User: The target is a ribonuclease P protein component from a Bacteroidales bacterium, and the binder is a nanobody. How does the starting design sit?

Target: MDLSYPKSVRLHLRKDLEDLFTGENVFYNSLFKVYYRKTEDIGYSRFAVTVPKKNFKRAVHRNLLKRRVKESIRLNRSFLPEGRNFDFLLVYRVNEINNYAQIEAMVRNVFKCSKLLEK

Starting nanobody: EVQLVESGGGTVQPGGSLRLSCEVSGTTVSRAVVGWDRQAPGKQRELVATIFINGRTNYADSVKGRFAISRDKDKNTVYLEMNNLKPEDTAVYYCDVLRRIGGGRELDKSWGQGTQVTVSS

Predicted structure:
């Protein structure tokens, strides 16, 4: 299975992010607040990750966490429900630097969330 | 810098009502996703209510039908009307804003210091 990010989000991010802002879908787990919307069937889901500046003043820490989250997403997309594509925003909601295994567990939890099966 | 100041908390009896306010500066509430979260002592912060830029709302199941989120563009303020309050609603309530930054290519989230709501029998 292709584990890369298929396209740069930057070229379409303004429109796709604005579409997220018109959604109605939000949930939490222990590490993430997740905003999402269903998308057209394009064969894959798209992701944005933010680490709030309020919790992490130094860019090196924010970038470390973003890399861990993005790598977890890349390696675990197969846990998403079949036949459904989404645009996701994952907001890292805690003020601690969690290790990769902790982050990966919660990314899998996002992908297995029963709310993703609702209509 | 975005600043959020929550107010309107207090102590009420079960079944009572409160209205929380959140004054926002440094960003425009009508162009952001805004909401309320809460955190009870010893518990993790949880979702309460969200209002999206198109006016659609999302509520936690535990508050549906009792709480109503709204915003006032002219005052740049977000509200939470809380009715039929229960002891389990006791928490610090935080207003938050999710906004675009970096020319619209990035997102950031900010929140205030919170306001205490206590529902005691």
């Amino acid at each position: 299975m292709d584990l890369s990010y298929p396209k740069s989000v930057r070229l379409h991010l303004r429109k796709d992010l604005e579409d997220l802002f018109t959604g109605e879908n939000v949930f939490y787990n222990s590490l993430f607040k997740v905003y999402y919307r269903k998308t057209e069937d394009i064969g894959y889901s798209r992701f944005a990750v933010t680490v709030p500046k309020k919790n992490f003043k130094r860019a090196v820490h924010r970038n470390l966490l973003k890399r861990r989250v993005k790598e977890s997403i890349r390696l675990n997309r197969s846990f998403l429900p079949e036949g459904r594509n989404f645009d996701f925003l994952l907001v890292y909601r805690v003020n601690e630097i969690n290790n990769y295994a902790q982050i990966e567990a919660m990314v899998r939890n996002v992908f297995k969330c029963s709310k993703l099966l609702e209509k | 810098e975005v600043q959020l100041v929550e107010s309107g908390g207090g102590t009420v009896q079960p079944g009572g009502s409160l209205r929380l306010s959140c004054e926002v500066s440094g960003t425009t509430v009508s162009r952001a996703v805004v909401g309320w979260d809460r955190q009870a002592p010893g518990k993790q912060r949880e979702l309460v209510a969200t209002i999206f830029i198109n006016g659609r709302t999302n509520y936690a199941d535990s508050v549906k039908g009792r709480f109503a989120i709204s915003r006032d563009k002219d005052k740049n303020t977000v509200y939470l009307e809380m009715n039929n309050l229960k002891p389990e609603d006791t928490a610090v309530y935080y207003c938050d804003v999710l906004r675009r930054i970096g020319g619209g290519r990035e997102l950031d989230k900010s929140w205030g210091q919170g306001t205490q709501v206590t529902v005691s029998s």

Model: The structures and binding effects described here are computational predictions, not measurements. Numbering is sequential along each chain, rather than by an antibody scheme.

The nanobody's CDR2 lies along target residues Phe21 to Val26, while CDR3 reaches from target Arg14 to Lys53. Binder Val33, Phe52 and Leu98 pack against target Phe21 and Tyr35. Binder Asp37 and Asp96 form salt bridges with target Lys33, and framework Trp111 rests on target Pro52, Lys54 and Asn55.

User: What happens with Arg31His, Phe52Gly and Thr57Asn in the nanobody?

Model: Predicted binding is essentially unchanged, so the parent sequence, the best design so far, stays. Binder positions 31 and 57 make little or no contact. Gly52 gives up the ring's broad packing and only grazes target Phe21. The contacts do not explain why that loss is tolerated.

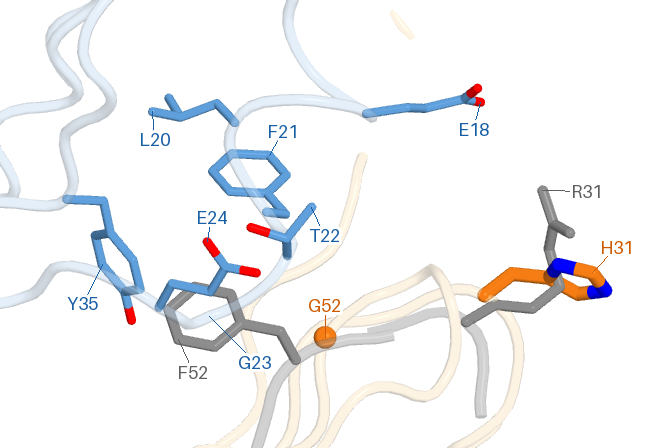
Phe52Gly and Arg31His near target Phe21 and Tyr35, with old side chains gray, new ones orange and target residues blue. The close-ups each come from a single predicted structure, whose polar contacts are dashed; the text goes by what most predictions agree on, which may be fewer bonds.

User: And Leu98Trp?

Model: This is predicted to impair binding severely, leaving no reliable pose. The CDR3 leucine fits against target Phe21, Tyr35 and Leu89, where tryptophan is probably too bulky.

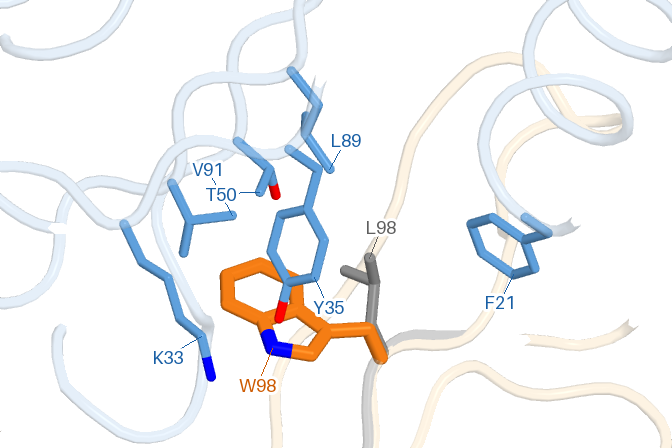
Leu98Trp, overlaid on the parent pose, among target Phe21, Tyr35 and Leu89.

User: What about Arg31Lys, Phe52Trp and Arg105Pro?

Model: Predicted binding is improved, and this becomes the parent sequence. Trp52 keeps the phenylalanine's contacts and extends to target Asn25. Lys31 still only brushes target Phe21, and CDR3 Pro105 lightly touches target His12 and Leu17. The larger ring may help, but the three mutations share the credit.

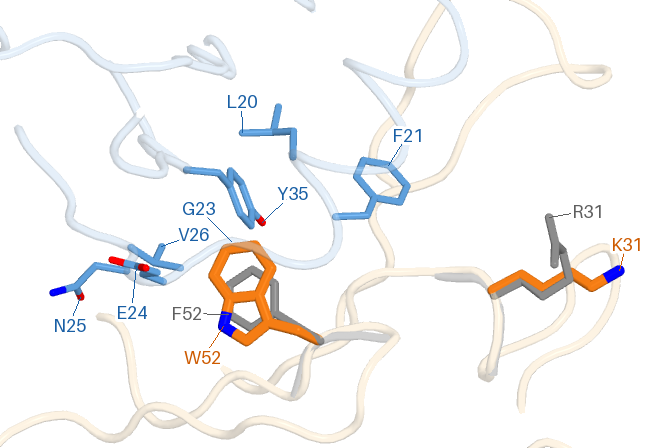
Phe52Trp and Arg31Lys beside target Phe21, Asn25 and Val26.

User: How do Lys31Arg, Trp52Phe and Arg100Leu fare?

Model: The design is much less likely to bind, by the model. Arg31 remains peripheral, while Phe52 loses target Glu24 and Asn25. In CDR3, Leu100 picks up target Leu17 but gives up packing on target Phe21 and a salt bridge to target Glu18. These losses may add up, though none is isolated.

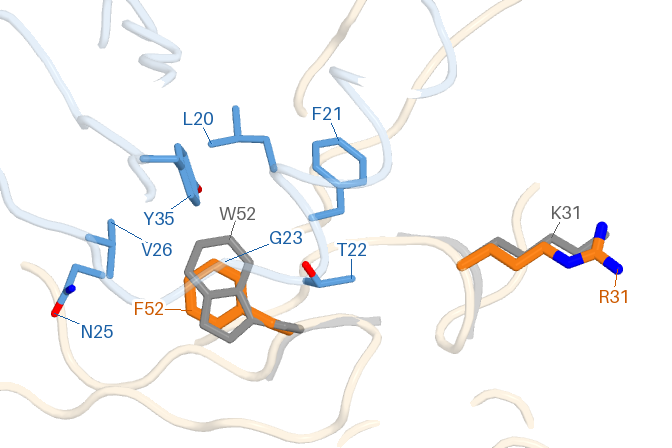
Trp52Phe and Lys31Arg near target Phe21, Asn25 and Tyr35.

User: What do Lys31Asn, Arg56Asn and Gly102Asn do?

Model: They are predicted to impair binding. In CDR2, Asn56 loses the arginine's light touch on target Glu24, along with a positive charge that may suit that acidic neighbor. Binder position 31 still skims target Phe21, and 102 has no lasting contact either way.

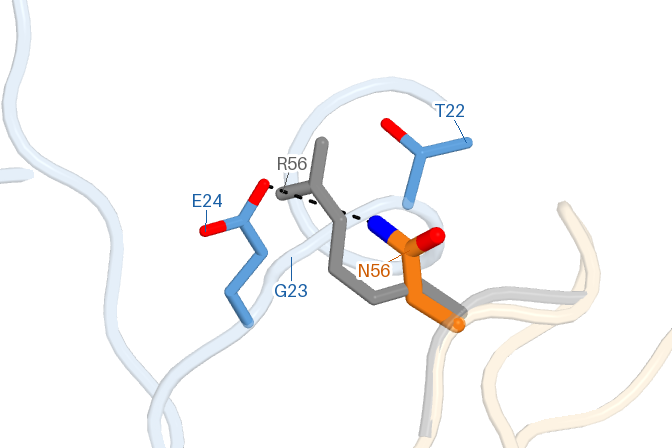
Arg56Asn beside target Gly23 and Glu24.

User: And Asn58His with Asp96Ser and Arg99Asn?

Model: Predicted binding is sharply reduced, with no dependable pose. In the parent, Asn58 hydrogen-bonds to the backbone of target Glu24, Asp96 pairs with target Lys33, and Arg99 hardly meets the target. Serine cannot form that salt bridge, a plausible but unproven cause.

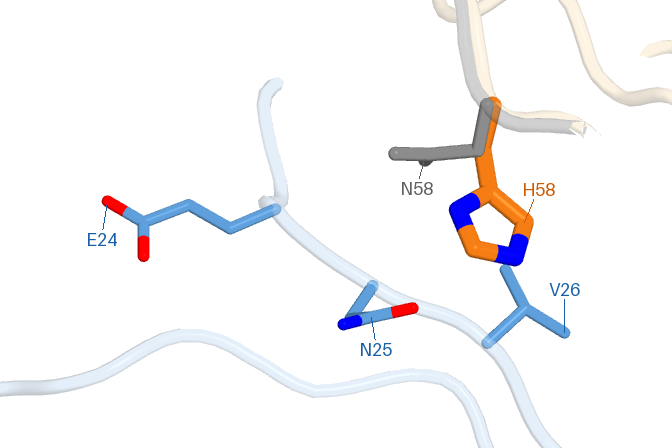
Asn58His, overlaid on the parent pose, near target Glu24 and Asn25.

User: What about Arg56Gln alone?

Model: Predicted binding is reduced. Like asparagine, glutamine retains only a faint contact with target Gly23 and loses target Glu24. Arginine's reach and charge seem useful even at this edge of the interface.

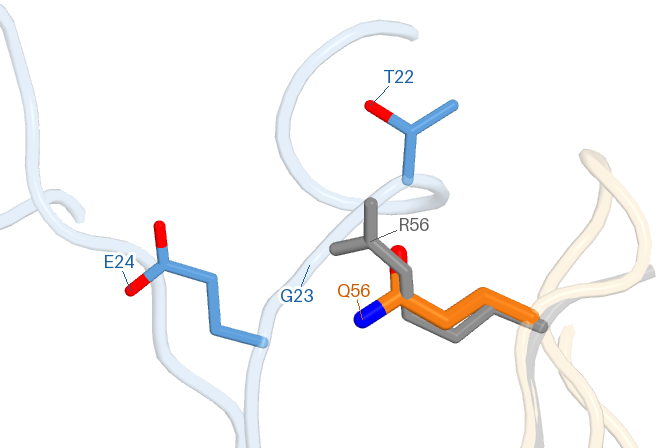
Arg56Gln next to target Gly23 and Glu24.

User: What comes of Asn54Tyr, Arg56Ser and Asp108Phe?

Model: Together they are predicted to impair binding greatly, and the pose becomes uncertain. Besides removing Arg56, they put bulky rings where Asn54 packs on target Thr22 and where Asp108 hydrogen-bonds to the backbone of target Lys53. Any of the three could contribute.

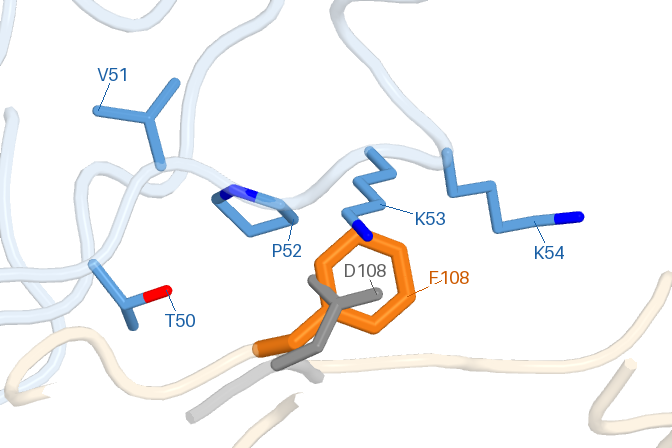
Asp108Phe, overlaid on the parent pose, near target Pro52 and Lys53.

User: How does Ile53Val do?

Model: Predicted binding is about the same, and the parent stays. The shorter CDR2 side chain loses target Thr22 but still packs on target Phe21, and their backbone hydrogen bond persists.

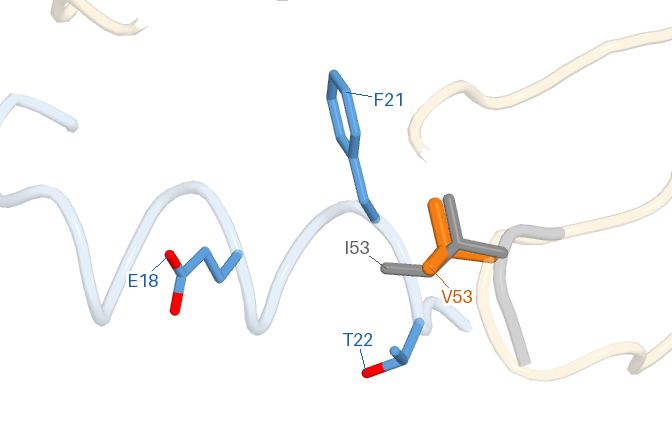
Ile53Val beside target Phe21 and Thr22.

User: And Lys109Phe?

Model: It is predicted to improve binding and joins the parent sequence. The CDR3 lysine packs on target Val91 but sits near the like charge of target Lys33. Phenylalanine removes that charge and packs on target Lys33, Tyr35, Pro52, Val91 and Arg93. Relieved repulsion and broader packing probably outweigh the hydrogen bonds lost from binder Leu107 and Asp108.

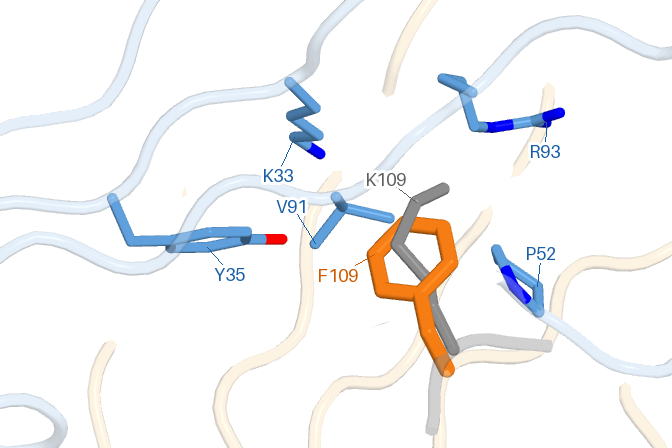
Lys109Phe among target Lys33, Tyr35, Pro52, Val91 and Arg93.

User: What about Trp52Phe with Arg99Glu?

Model: Predicted binding holds level, so neither is kept. Phe52 loses only target Asn25, and binder position 99 just grazes target Phe21 with either charge. Binder Glu106 gains a salt bridge to target Lys53, which may compensate.

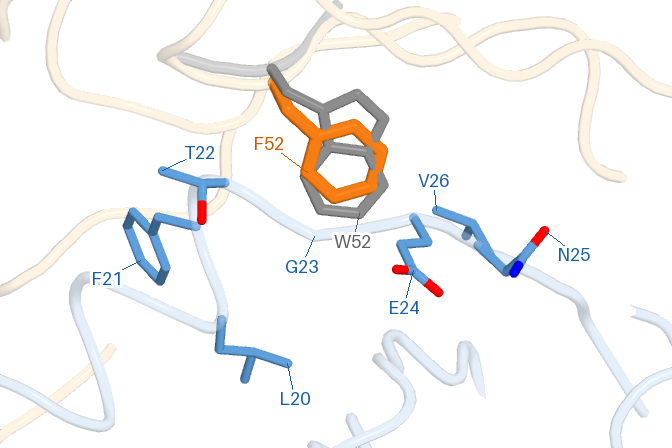
Trp52Phe along target Phe21 to Val26.

User: What does Ala32Ser do?

Model: It leaves predicted binding unchanged and is not retained. This CDR1 position goes from no stable contact to merely brushing target Phe21.

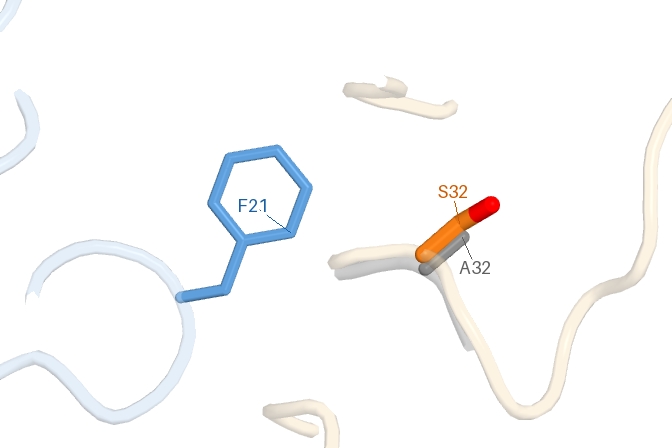
Ala32Ser near target Phe21.

User: And Asp96Tyr, Leu98Gln and Pro105Ala?

Model: The model makes this design far less likely to bind and finds no trustworthy pose. It removes the charge that pairs with target Lys33, puts a polar amide where leucine meets target Phe21, Tyr35 and Leu89, and replaces the proline now resting on target His12. The first two look costly, though their effects cannot be separated.

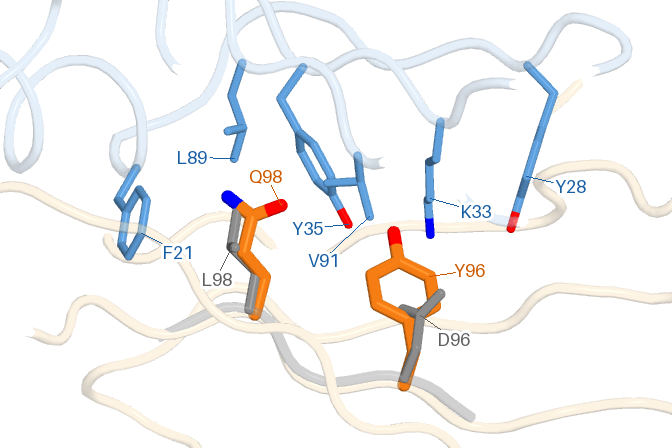
Leu98Gln and Asp96Tyr, overlaid on the parent pose, near target Phe21, Lys33 and Tyr35.

User: How about Ile53Pro, Asn54His and Arg100Met?

Model: Predicted binding is about unchanged, and the parent stands. Pro53, which has no amide hydrogen, loses the backbone bond to target Phe21, while His54 preserves the contacts with target Thr22. Met100 trades the salt bridge for packing on target Leu17, Glu18 and Phe21, and removes a like charge near target Arg14. Gains and losses may cancel.

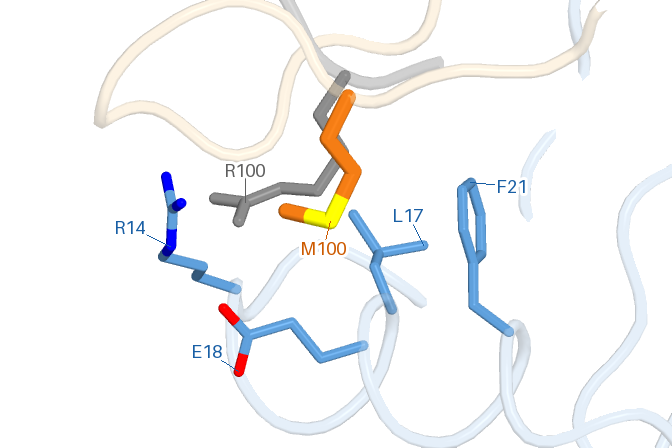
Arg100Met among target Arg14, Leu17, Glu18 and Phe21.

User: What happens with Arg99Ile, Pro105Leu and Phe109Lys?

Model: Predicted binding is much the same, so none carries forward. Ile99 stays marginal, and Leu105 packs on target Arg14 instead of His12. Lys109 again approaches target Lys33 but hydrogen-bonds to target Tyr35, and binder Arg56 gains a bond to the backbone of target Glu24. These additions may offset losing the ring.

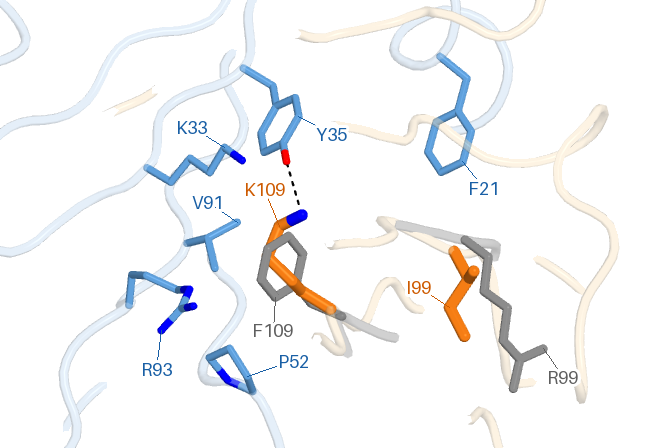
Phe109Lys and Arg99Ile near target Phe21, Lys33 and Tyr35.

User: And Trp52Val with Arg100Gln?

Model: Predicted binding is effectively unchanged, and the parent remains. The pose shifts, however: Val52 packs only on target Glu18 and Phe21, and Gln100 scarcely reaches target Arg14. Binder Asn54 and Arg56 form new hydrogen bonds to target Glu18, perhaps making up for lost packing.

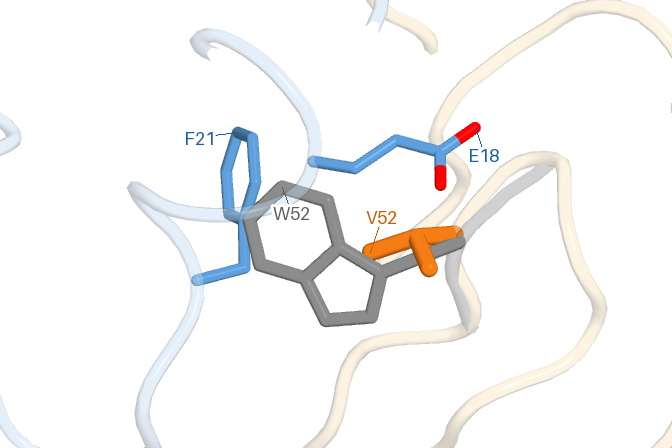
Trp52Val near target Glu18 and Phe21, with the parent overlaid on the new pose.

User: What about Leu98Ile and Arg100Phe?

Model: The pair is predicted to improve binding, giving a new parent sequence. Ile98 keeps the leucine's contacts with target Phe21, Tyr35 and Leu89. Phe100 sacrifices the salt bridge but packs across target Arg14, Leu17, Glu18 and Phe21 without charge repulsion, and binder Gly102 gains a backbone hydrogen bond to target Arg14. The ring may cover this helical surface especially well, though Ile98 could also contribute.

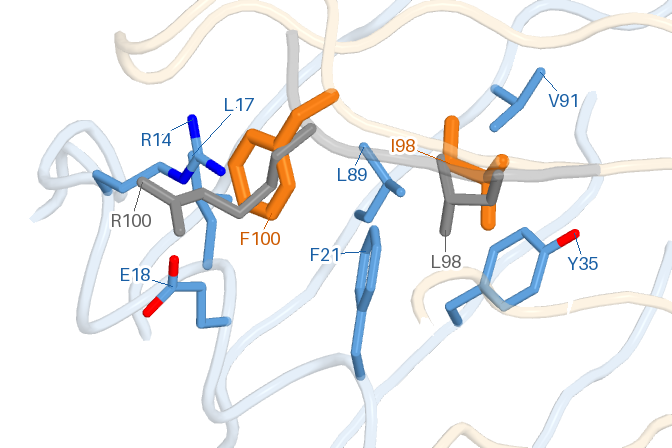
Arg100Phe and Leu98Ile against target Arg14, Leu17, Phe21 and Tyr35.

User: How does Ile101Leu fare?

Model: Predicted binding is unchanged, so Ile101 stays. Both isomers make only glancing contact with target Lys53.

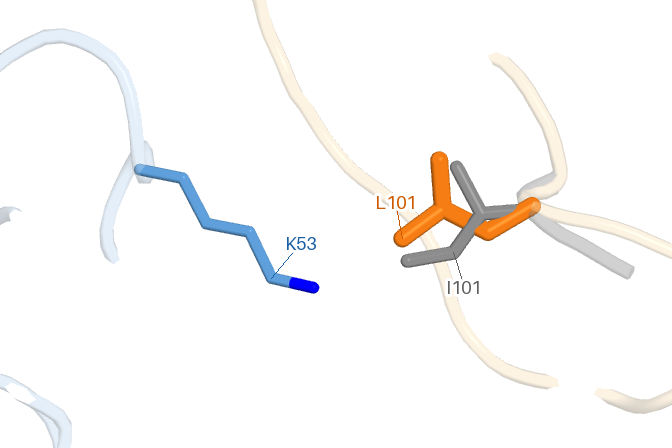
Ile101Leu near target Lys53.

User: And Phe100Arg with Phe109Pro?

Model: This design is less likely to bind, by the model. Arg100 regains the salt bridge to target Glu18, but loses target Leu17 and Phe21 and brings positive charge back beside target Arg14. Pro109 packs on target Thr50, Pro52 and Val91, losing target Lys33, Tyr35 and Arg93. Binder Gly102 and Gly104 also lose their backbone bonds to target Arg14. Either mutation could be responsible.

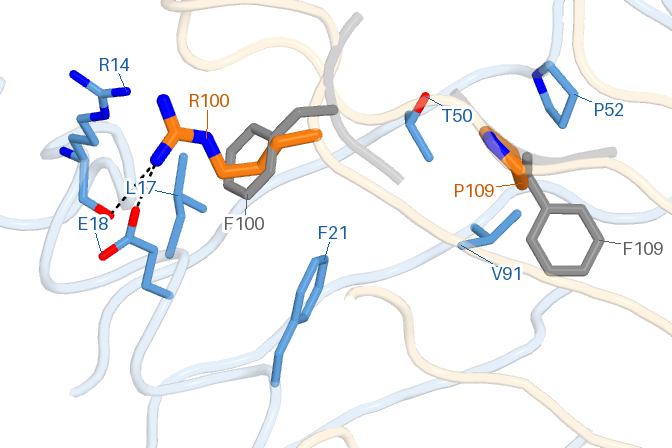
Phe109Pro and Phe100Arg near target Arg14, Glu18, Pro52 and Val91.

User: Which design is best overall?

Model: It is the one carrying Arg31Lys, Phe52Trp, Leu98Ile, Arg100Phe, Arg105Pro and Lys109Phe. Predicted binding is greatly improved over the start, and the modelled interface is confident.

Final nanobody: EVQLVESGGGTVQPGGSLRLSCEVSGTTVSKAVVGWDRQAPGKQRELVATIWINGRTNYADSVKGRFAISRDKDKNTVYLEMNNLKPEDTAVYYCDVIRFIGGGPELDFSWGQGTQVTVSS

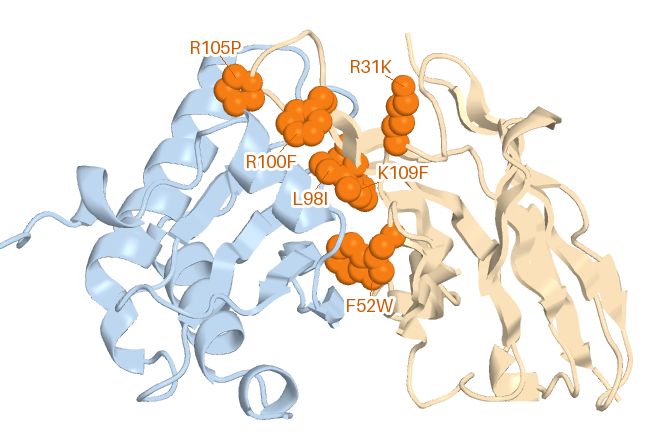
The whole final complex, with the target pale blue, the nanobody pale orange and side chains that differ from the start as orange spheres.

User: What does this target want from a binder?

Model: The predictions favor hydrophobic coverage around target Phe21 and Tyr35, with a medium aliphatic side chain at binder 98 and aromatic rings at 100 and 109. Phe109 is the only improvement shown by a single mutation. Tryptophan at binder 52 covers the target's neighboring strand, although smaller residues are tolerated in some combinations.

They also favor keeping binder Arg56 near target Glu24, and the acidic pair Asp37 and Asp96 against target Lys33, though neither aspartate is tested alone. Binder positions 32, 53 and 101 accept conservative swaps. The mutations to avoid are a bulky ring at 98 and short or neutral replacements at 56, and, less certainly, a polar residue at 98, loss of the acid at 96, or positive charge facing target Arg14 and Lys33.